# Side-chain replacements in a nanobody against a YraN family protein

The target was a YraN family protein from Oceanospirillum. The site comprised one face of a helix, neighboring strands and loops, and the C-terminal tail. All structures and binding outcomes were computed, and none was measured.

Target sequence: MTSPTQKAGYKAEDEAESYLISHGLTALERNVHFKTGELDLIMQDRDTLVFVEVRYRKNKRFGSPAETVTRSKQEKLIRSALLYCQKNNITSPWRIDVVAINDNPNSVAREISWIPSAVTA

Starting nanobody: QVQLQESGGGLVQPGGSLRLSCAASGSISSLLLMGWYRQAPGKQREQVATILKDGRLTYADSVKGRFTISRDNAKNTVYLQMNSLKPEDTAVYYCNALKEIRPGFYLLSWGQGTQVTVSS

In silico complex, binder last:
Amino acid sequence: MTSPTQKAGYKAEDEAESYLISHGLTALERNVHFKTGELDLIMQDRDTLVFVEVRYRKNKRFGSPAETVTRSKQEKLIRSALLYCQKNNITSPWRIDVVAINDNPNSVAREISWIPSAVTA
Amino acid sequence: QVQLQESGGGLVQPGGSLRLSCAASGSISSLLLMGWYRQAPGKQREQVATILKDGRLTYADSVKGRFTISRDNAKNTVYLQMNSLKPEDTAVYYCNALKEIRPGFYLLSWGQGTQVTVSS
Repeated sequence: MTSPTQKAGYKAEDEAESYLISHGLTALERNVHFKTGELDLIMQDRDTLVFVEVRYRKNKRFGSPAETVTRSKQEKLIRSALLYCQKNNITSPWRIDVVAINDNPNSVAREISWIPSAVTA
Repeated sequence: QVQLQESGGGLVQPGGSLRLSCAASGSISSLLLMGWYRQAPGKQREQVATILKDGRLTYADSVKGRFTISRDNAKNTVYLQMNSLKPEDTAVYYCNALKEIRPGFYLLSWGQGTQVTVSS
């Protein structure tokens, strides 16, 4: 059973996933939970496993851009990705991308920003 | 690119101690973390202990207070001191290491494993 608030979040994830698929990635899993945090999308880009953090801003003029991920969140993402790789015996390279979806009050189209390899240690 | 060589496993009586070693070689500059995992027959591999580049440590609840992870940065070697060993600690112990192989790209490497058997 999905609440209206959860449907808004799932729409952003759907949009991010479709965008990345159109750029050649393959979808694997969504919303994988660990003690350290959640992994929104898990995708494959050729031989590289890609963890995608999906960010949504309805009105970005009052906060950090959706593309910006705090150092604390970056560390949690790396830890959660590591736990995923351990659980699934992943031996391939992996990375963490950010997909930011911003509603622009001056445009009818939503802005999608894809930042590959956005999380560095 | 990172090779891991484990040593120190063996047969020990309950209450005994063992010290495992894991030497990293190859492209080993700036490893983000090293750790120990174990797998008992018929079970999933589980985390035992991890040490991050900055020195932060984690332990599984089942080993906290009995096991100590440590690192010799000059030798790129991680140790697992295992005290007060119990039969349930019997498993193959694996070393692993996480490296950022280029900005934003990560690779998790595993060792071959070393058997630890705790029995009377």

Residues were numbered sequentially along each chain, without an antibody numbering scheme.

## 1. L98R + Y106R

In the binder's CDR3 loop, Leu98 and Tyr106 lay against target Trp94. Tyr106 also touched target Ile78 and hydrogen-bonded to the backbone of Trp94, Val119 and Ala121. With these replacements, predicted binding was far down versus the starting design, which remained the current lead. No reliable pose emerged, perhaps because two positive charges suited this hydrophobic patch poorly.

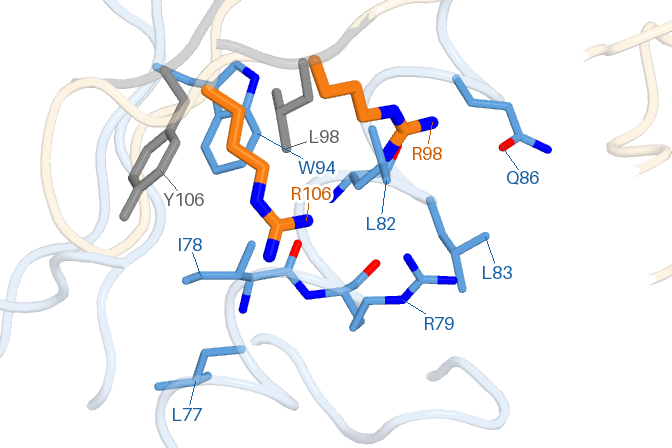
L98R + Y106R overlaid on the earlier pose, with old side chains gray, new ones orange, and target residues including Ile78 and Trp94 blue. Each close-up shows one of several predicted models, with close polar atoms joined by dashes; the discussion ignores those that don't recur across predictions.

## 2. G104S

Binder Gly104, in CDR3, grazed the target's Trp94 strand and tail. Predicted affinity was greatly diminished, and the variant was dropped. The complex could not be modelled confidently, leaving the cause unclear.

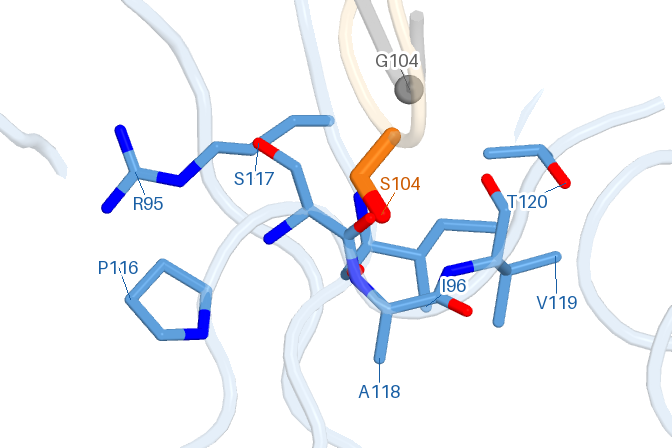
G104S overlaid on the earlier pose near target Arg95, Ile96 and Ser117.

## 3. F105T

Binder Phe105, in CDR3, rested on target Thr48 and Arg95. The replacement was predicted to leave the binder holding more tightly, and this variant became the current lead. Threonine only skimmed the target, so new contacts did not explain the gain. Its β-branched shape may have favored an extended backbone beside target Trp94.

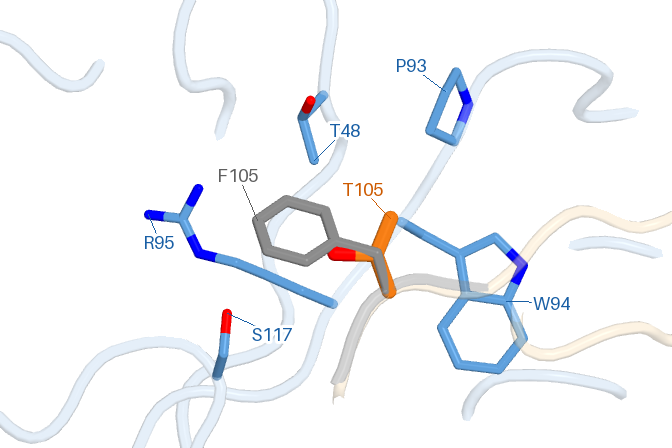
F105T beside target Thr48, Pro93 and Arg95.

## 4. T58D + G104D

Binder Thr58, in CDR2, brushed target Arg79, while Gly104 lay loosely against the target's strand and tail. Predicted binding went down sharply, and the lead stood. No dependable pose was found. Burying a carboxylate may have been costly, but neither replacement was tested alone.

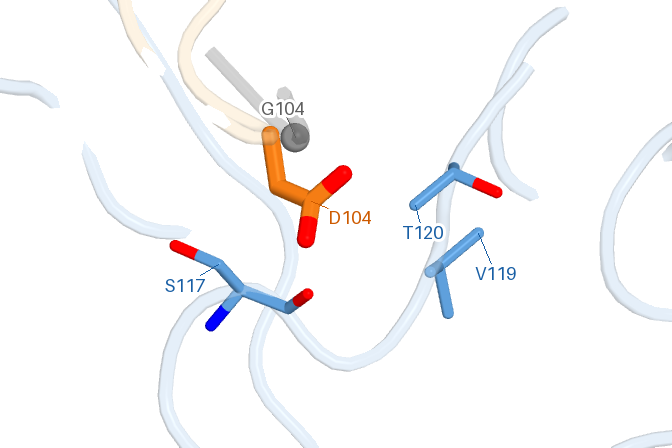
G104D near target Ser117, Val119 and Thr120.

## 5. G104N

Binder Gly104, in light contact with the target's tail, became asparagine. Predicted binding was far down versus the current lead, so glycine stayed. Asparagine hydrogen-bonded to target Thr120 and the Ser117 backbone, but binder Leu32 and Glu100 lost target Ala121, and binder Leu33 lost target Leu82. In this background, accommodating it apparently cost more than the new bonds returned.

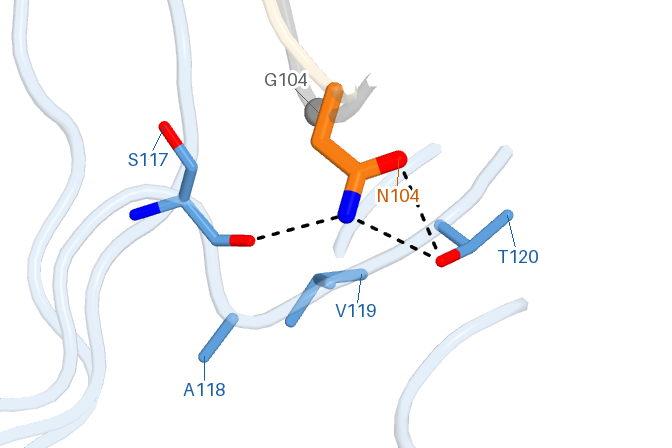
G104N beside target Ser117, Val119 and Thr120.

## 6. Y106N

Binder Tyr106 contacted target Ile78, Trp94, Val119 and Ala121. Computed affinity was greatly diminished, and tyrosine was kept. Asparagine preserved the contact and backbone pairing with Trp94 but lost the other three, suggesting that a large ring was needed to bridge helix, strand and tail.

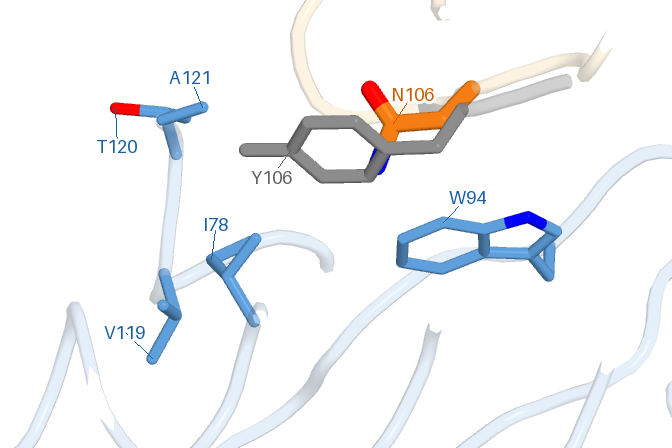
Y106N among target Ile78, Trp94 and Ala121.

## 7. T58V + L108A

Binder Thr58 scarcely reached target Arg79, and binder Leu108, in CDR3, leaned on target Leu82, Cys85 and Gln86. The pair was expected to leave the binder gripping more tightly and was carried forward. Val58 made no steady contact, and Ala108 kept only Cys85. Binder framework residues Tyr37 and Arg45 gained target Leu83, although some other contacts disappeared. The binder may have resettled against the helix, but neither replacement could be credited separately.

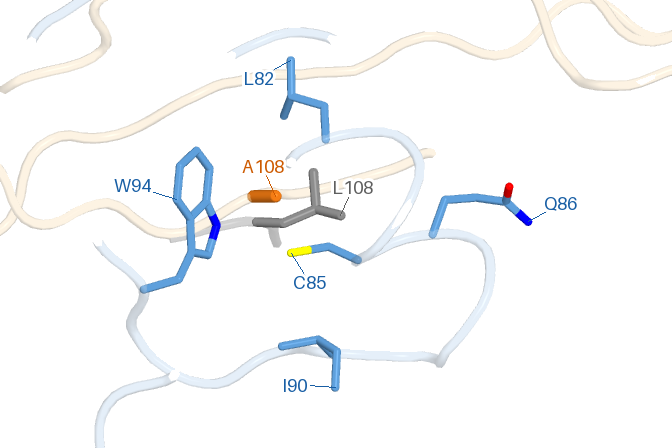
L108A facing target Leu82, Cys85 and Gln86.

## 8. G104M + Y106K

Binder Gly104 skirted the target's Trp94 strand and Ser117, while binder Tyr106 held target Trp94 and Ala121. Predicted binding fell steeply, and both replacements were discarded. No reliable pose resulted. Exchanging the ring for a charge was a plausible cause, though methionine may have contributed.

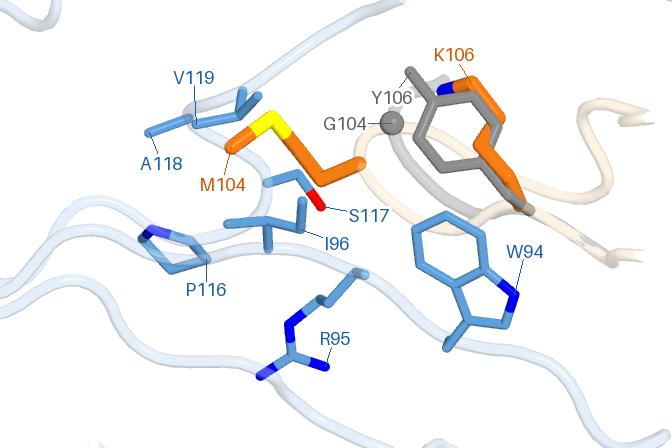
G104M + Y106K overlaid on the earlier pose near target Trp94 and Ser117.

## 9. P103D

Binder Pro103, in CDR3, made only glancing contact with target Ser117. Predicted binding was essentially flat versus the current lead, which kept proline. Aspartate touched Ser117 just as lightly, consistent with a peripheral position.

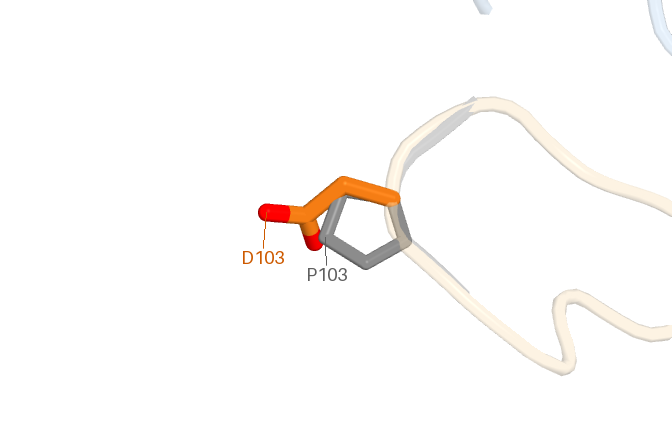
P103D, with no target residue near enough to draw.

## 10. L32S + G104N

Binder Leu32, in CDR1, lay against the target's terminal Ala121, and binder Gly104 grazed the strand and tail. Predicted affinity improved, making this variant the current lead. Ser32 hydrogen-bonded to the Ala121 backbone, and Asn104 again bonded to target Ser117 and Thr120. Binder Tyr37 and Gln47 also gained target Arg79. Because G104N alone had fared badly in an earlier lead, its effect appeared to depend on the surrounding sequence.

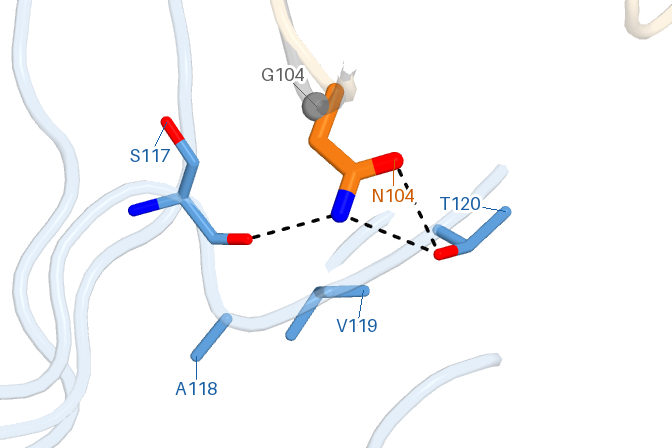
G104N alongside target Ser117 through Thr120.

## 11. N104G + T105K

Binder Asn104 bonded to target Ser117 and Thr120, while binder Thr105 sat lightly near target Thr48 and Arg95. The pair was predicted to leave the binder holding less tightly and was not adopted. The pose changed, with Gly104 pairing with the backbone of target Ile112 and Lys105 meeting target Ala109. Repulsion between lysine and Arg95 may have disfavored the earlier arrangement.

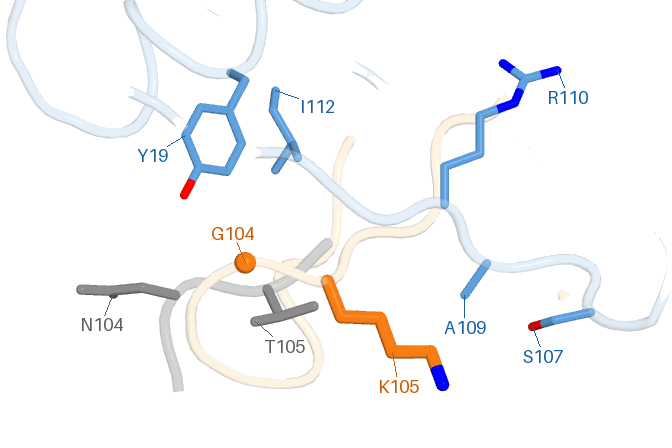
N104G + T105K near target Ala109 and Ile112, with the old binder overlaid on the new pose.

## 12. L33R + L107I

Binder Leu33, in CDR1, touched target Ala121, and binder Leu107, in CDR3, covered target Ser92 and Pro93. Predicted binding stayed about level, and the lead was unchanged. Arg33 added a salt bridge to target Glu75 and contact with Ile78, while Ile107 kept only Pro93. Contacts lost elsewhere, including those to target Arg79, may have offset the gains.

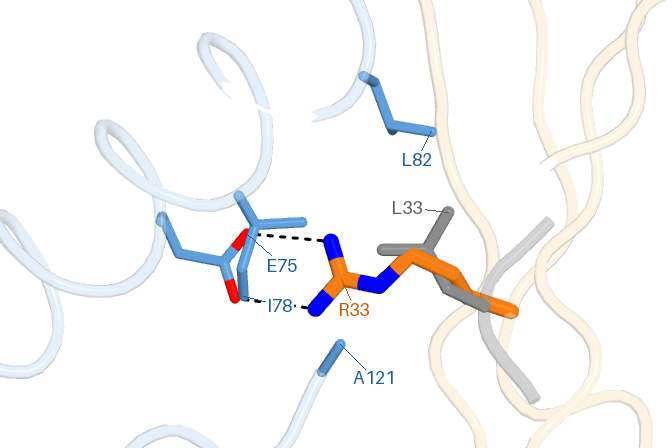
L33R near target Glu75, Ile78 and Ala121.

## 13. N104K + A108D

Binder Asn104 engaged the target's tail, and binder Ala108 bordered target Leu82, Cys85 and Trp94. Predicted binding was far down versus the current lead, and the variant was set aside. In a shifted pose, Lys104 formed salt bridges with target Asp40 and Glu53, and Asp108 with target Arg57. These pairings apparently could not compensate for disturbing the original interface.

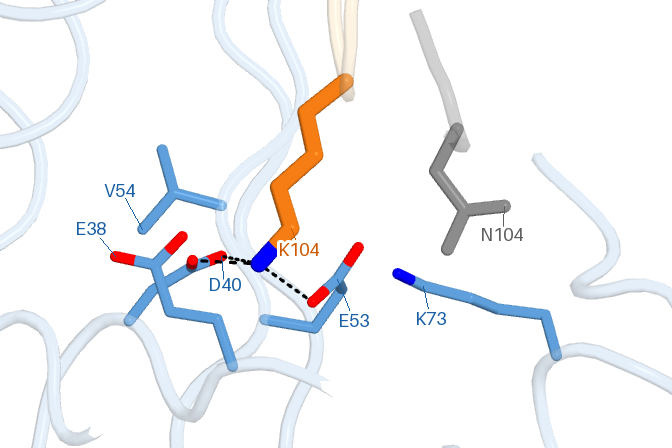
N104K near target Asp40 and Glu53, with the old binder overlaid on the new pose.

## 14. N104Y + Y106F

Binder Asn104 hydrogen-bonded to target Ser117 and Thr120, and binder Tyr106 to target Trp94 and Ala121. Modelled affinity was diminished, so neither replacement was kept. Both new rings lay against the tail, and Phe106 retained the Trp94 pairing. Neither hydrogen-bonded to the tail, which probably accounted for the decline.

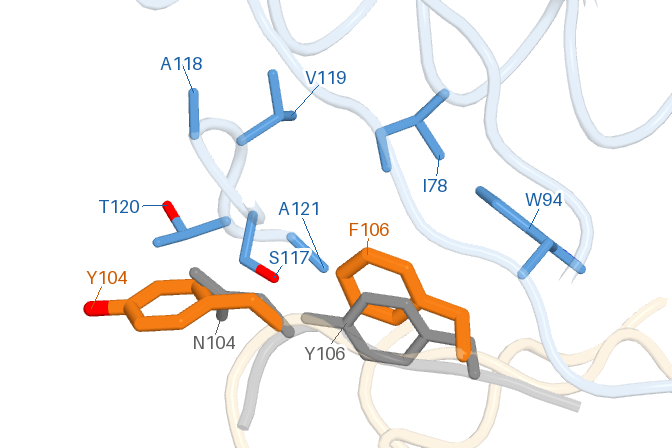
N104Y + Y106F against target Trp94, Thr120 and Ala121.

## 15. R56Y + Y106V

Binder Arg56, in CDR2, formed a salt bridge with target Glu75 beside the like-charged Arg71, and binder Tyr106 spanned target Trp94 and Ala121. The pair was predicted to leave the binder attached far less tightly and was rejected. In a different pose, Tyr56 met target Thr36 and Arg79, and Val106 met target Cys85. Losing the salt bridge, the ring at 106, or both could have been responsible.

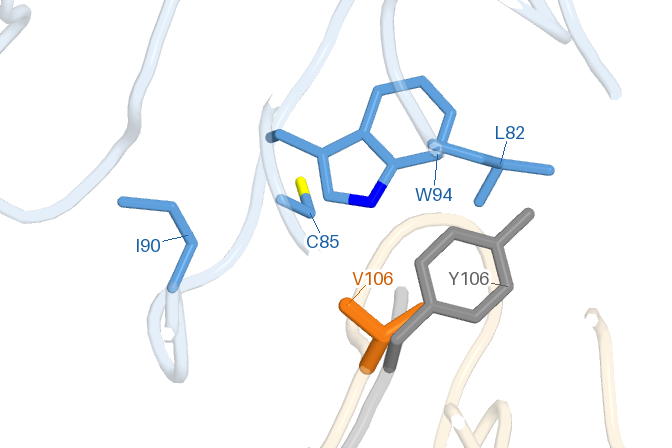
Y106V near target Cys85 and Trp94, with the old binder overlaid on the new pose.

## 16. N104G

Binder Asn104, which contacted target Ser117, Val119 and Thr120, reverted to glycine. Predicted binding stayed about the same, and the lead kept asparagine. Glycine still bonded to Ser117 through its backbone. This suggested that L32S had supplied the gain in variant 10, perhaps because a hydroxyl suited the polar chain end, and that T105K had driven the loss in variant 11.

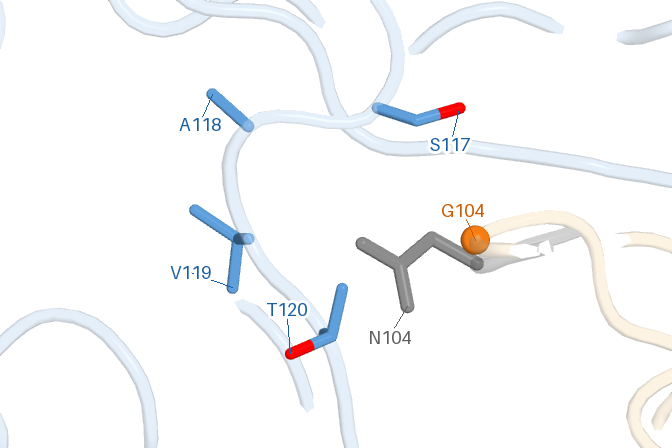
N104G beside target Ser117, Val119 and Thr120.

## The final design and what the target favored

Variant 10 was the best overall. It carried L32S + T58V + G104N + F105T + L108A and was predicted to bind far better than the starting design.

Final nanobody: QVQLQESGGGLVQPGGSLRLSCAASGSISSLSLMGWYRQAPGKQREQVATILKDGRLVYADSVKGRFTISRDNAKNTVYLQMNSLKPEDTAVYYCNALKEIRPNTYLASWGQGTQVTVSS

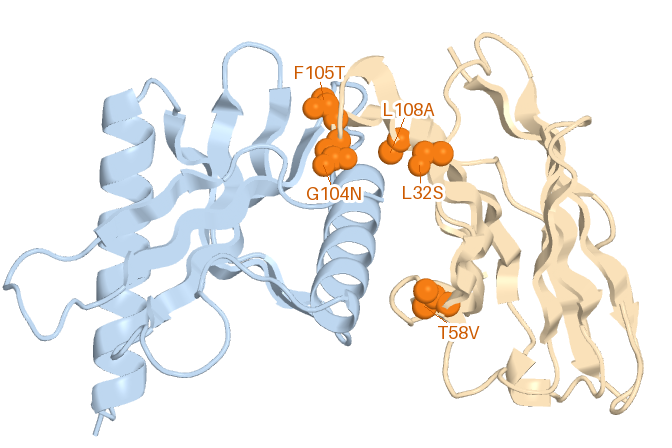
The final complex, with the target pale blue, the binder pale orange, and side chains differing from the start as orange spheres.

The predictions favored a CDR3 anchored by tyrosine at binder position 106, pairing with target Trp94 and hydrogen-bonding to Ala121. Every variant that replaced it fared worse. Around it, the binder's nonpolar Leu98, Ile101 and Leu107 covered target Leu82, Pro93 and Trp94. Binder Tyr37, Arg45 and Trp110 lined the target helix, and binder Arg56 paired with target Glu75, although these contributions were not tested individually.

Beside this core, the predictions favored smaller binder side chains: serine at 32, threonine at 105, and alanine at 108 together with valine at 58. Position 104 accepted glycine, or asparagine in the final background, while every variant with another residue there declined. The predictions argued against charges at binder positions 98, 104, 105, 106 and 108, though all were introduced in paired replacements. Charges were tolerated at 103 and, facing target Glu75, at 33. Added hydrogen bonds or salt bridges did not by themselves ensure stronger predicted binding.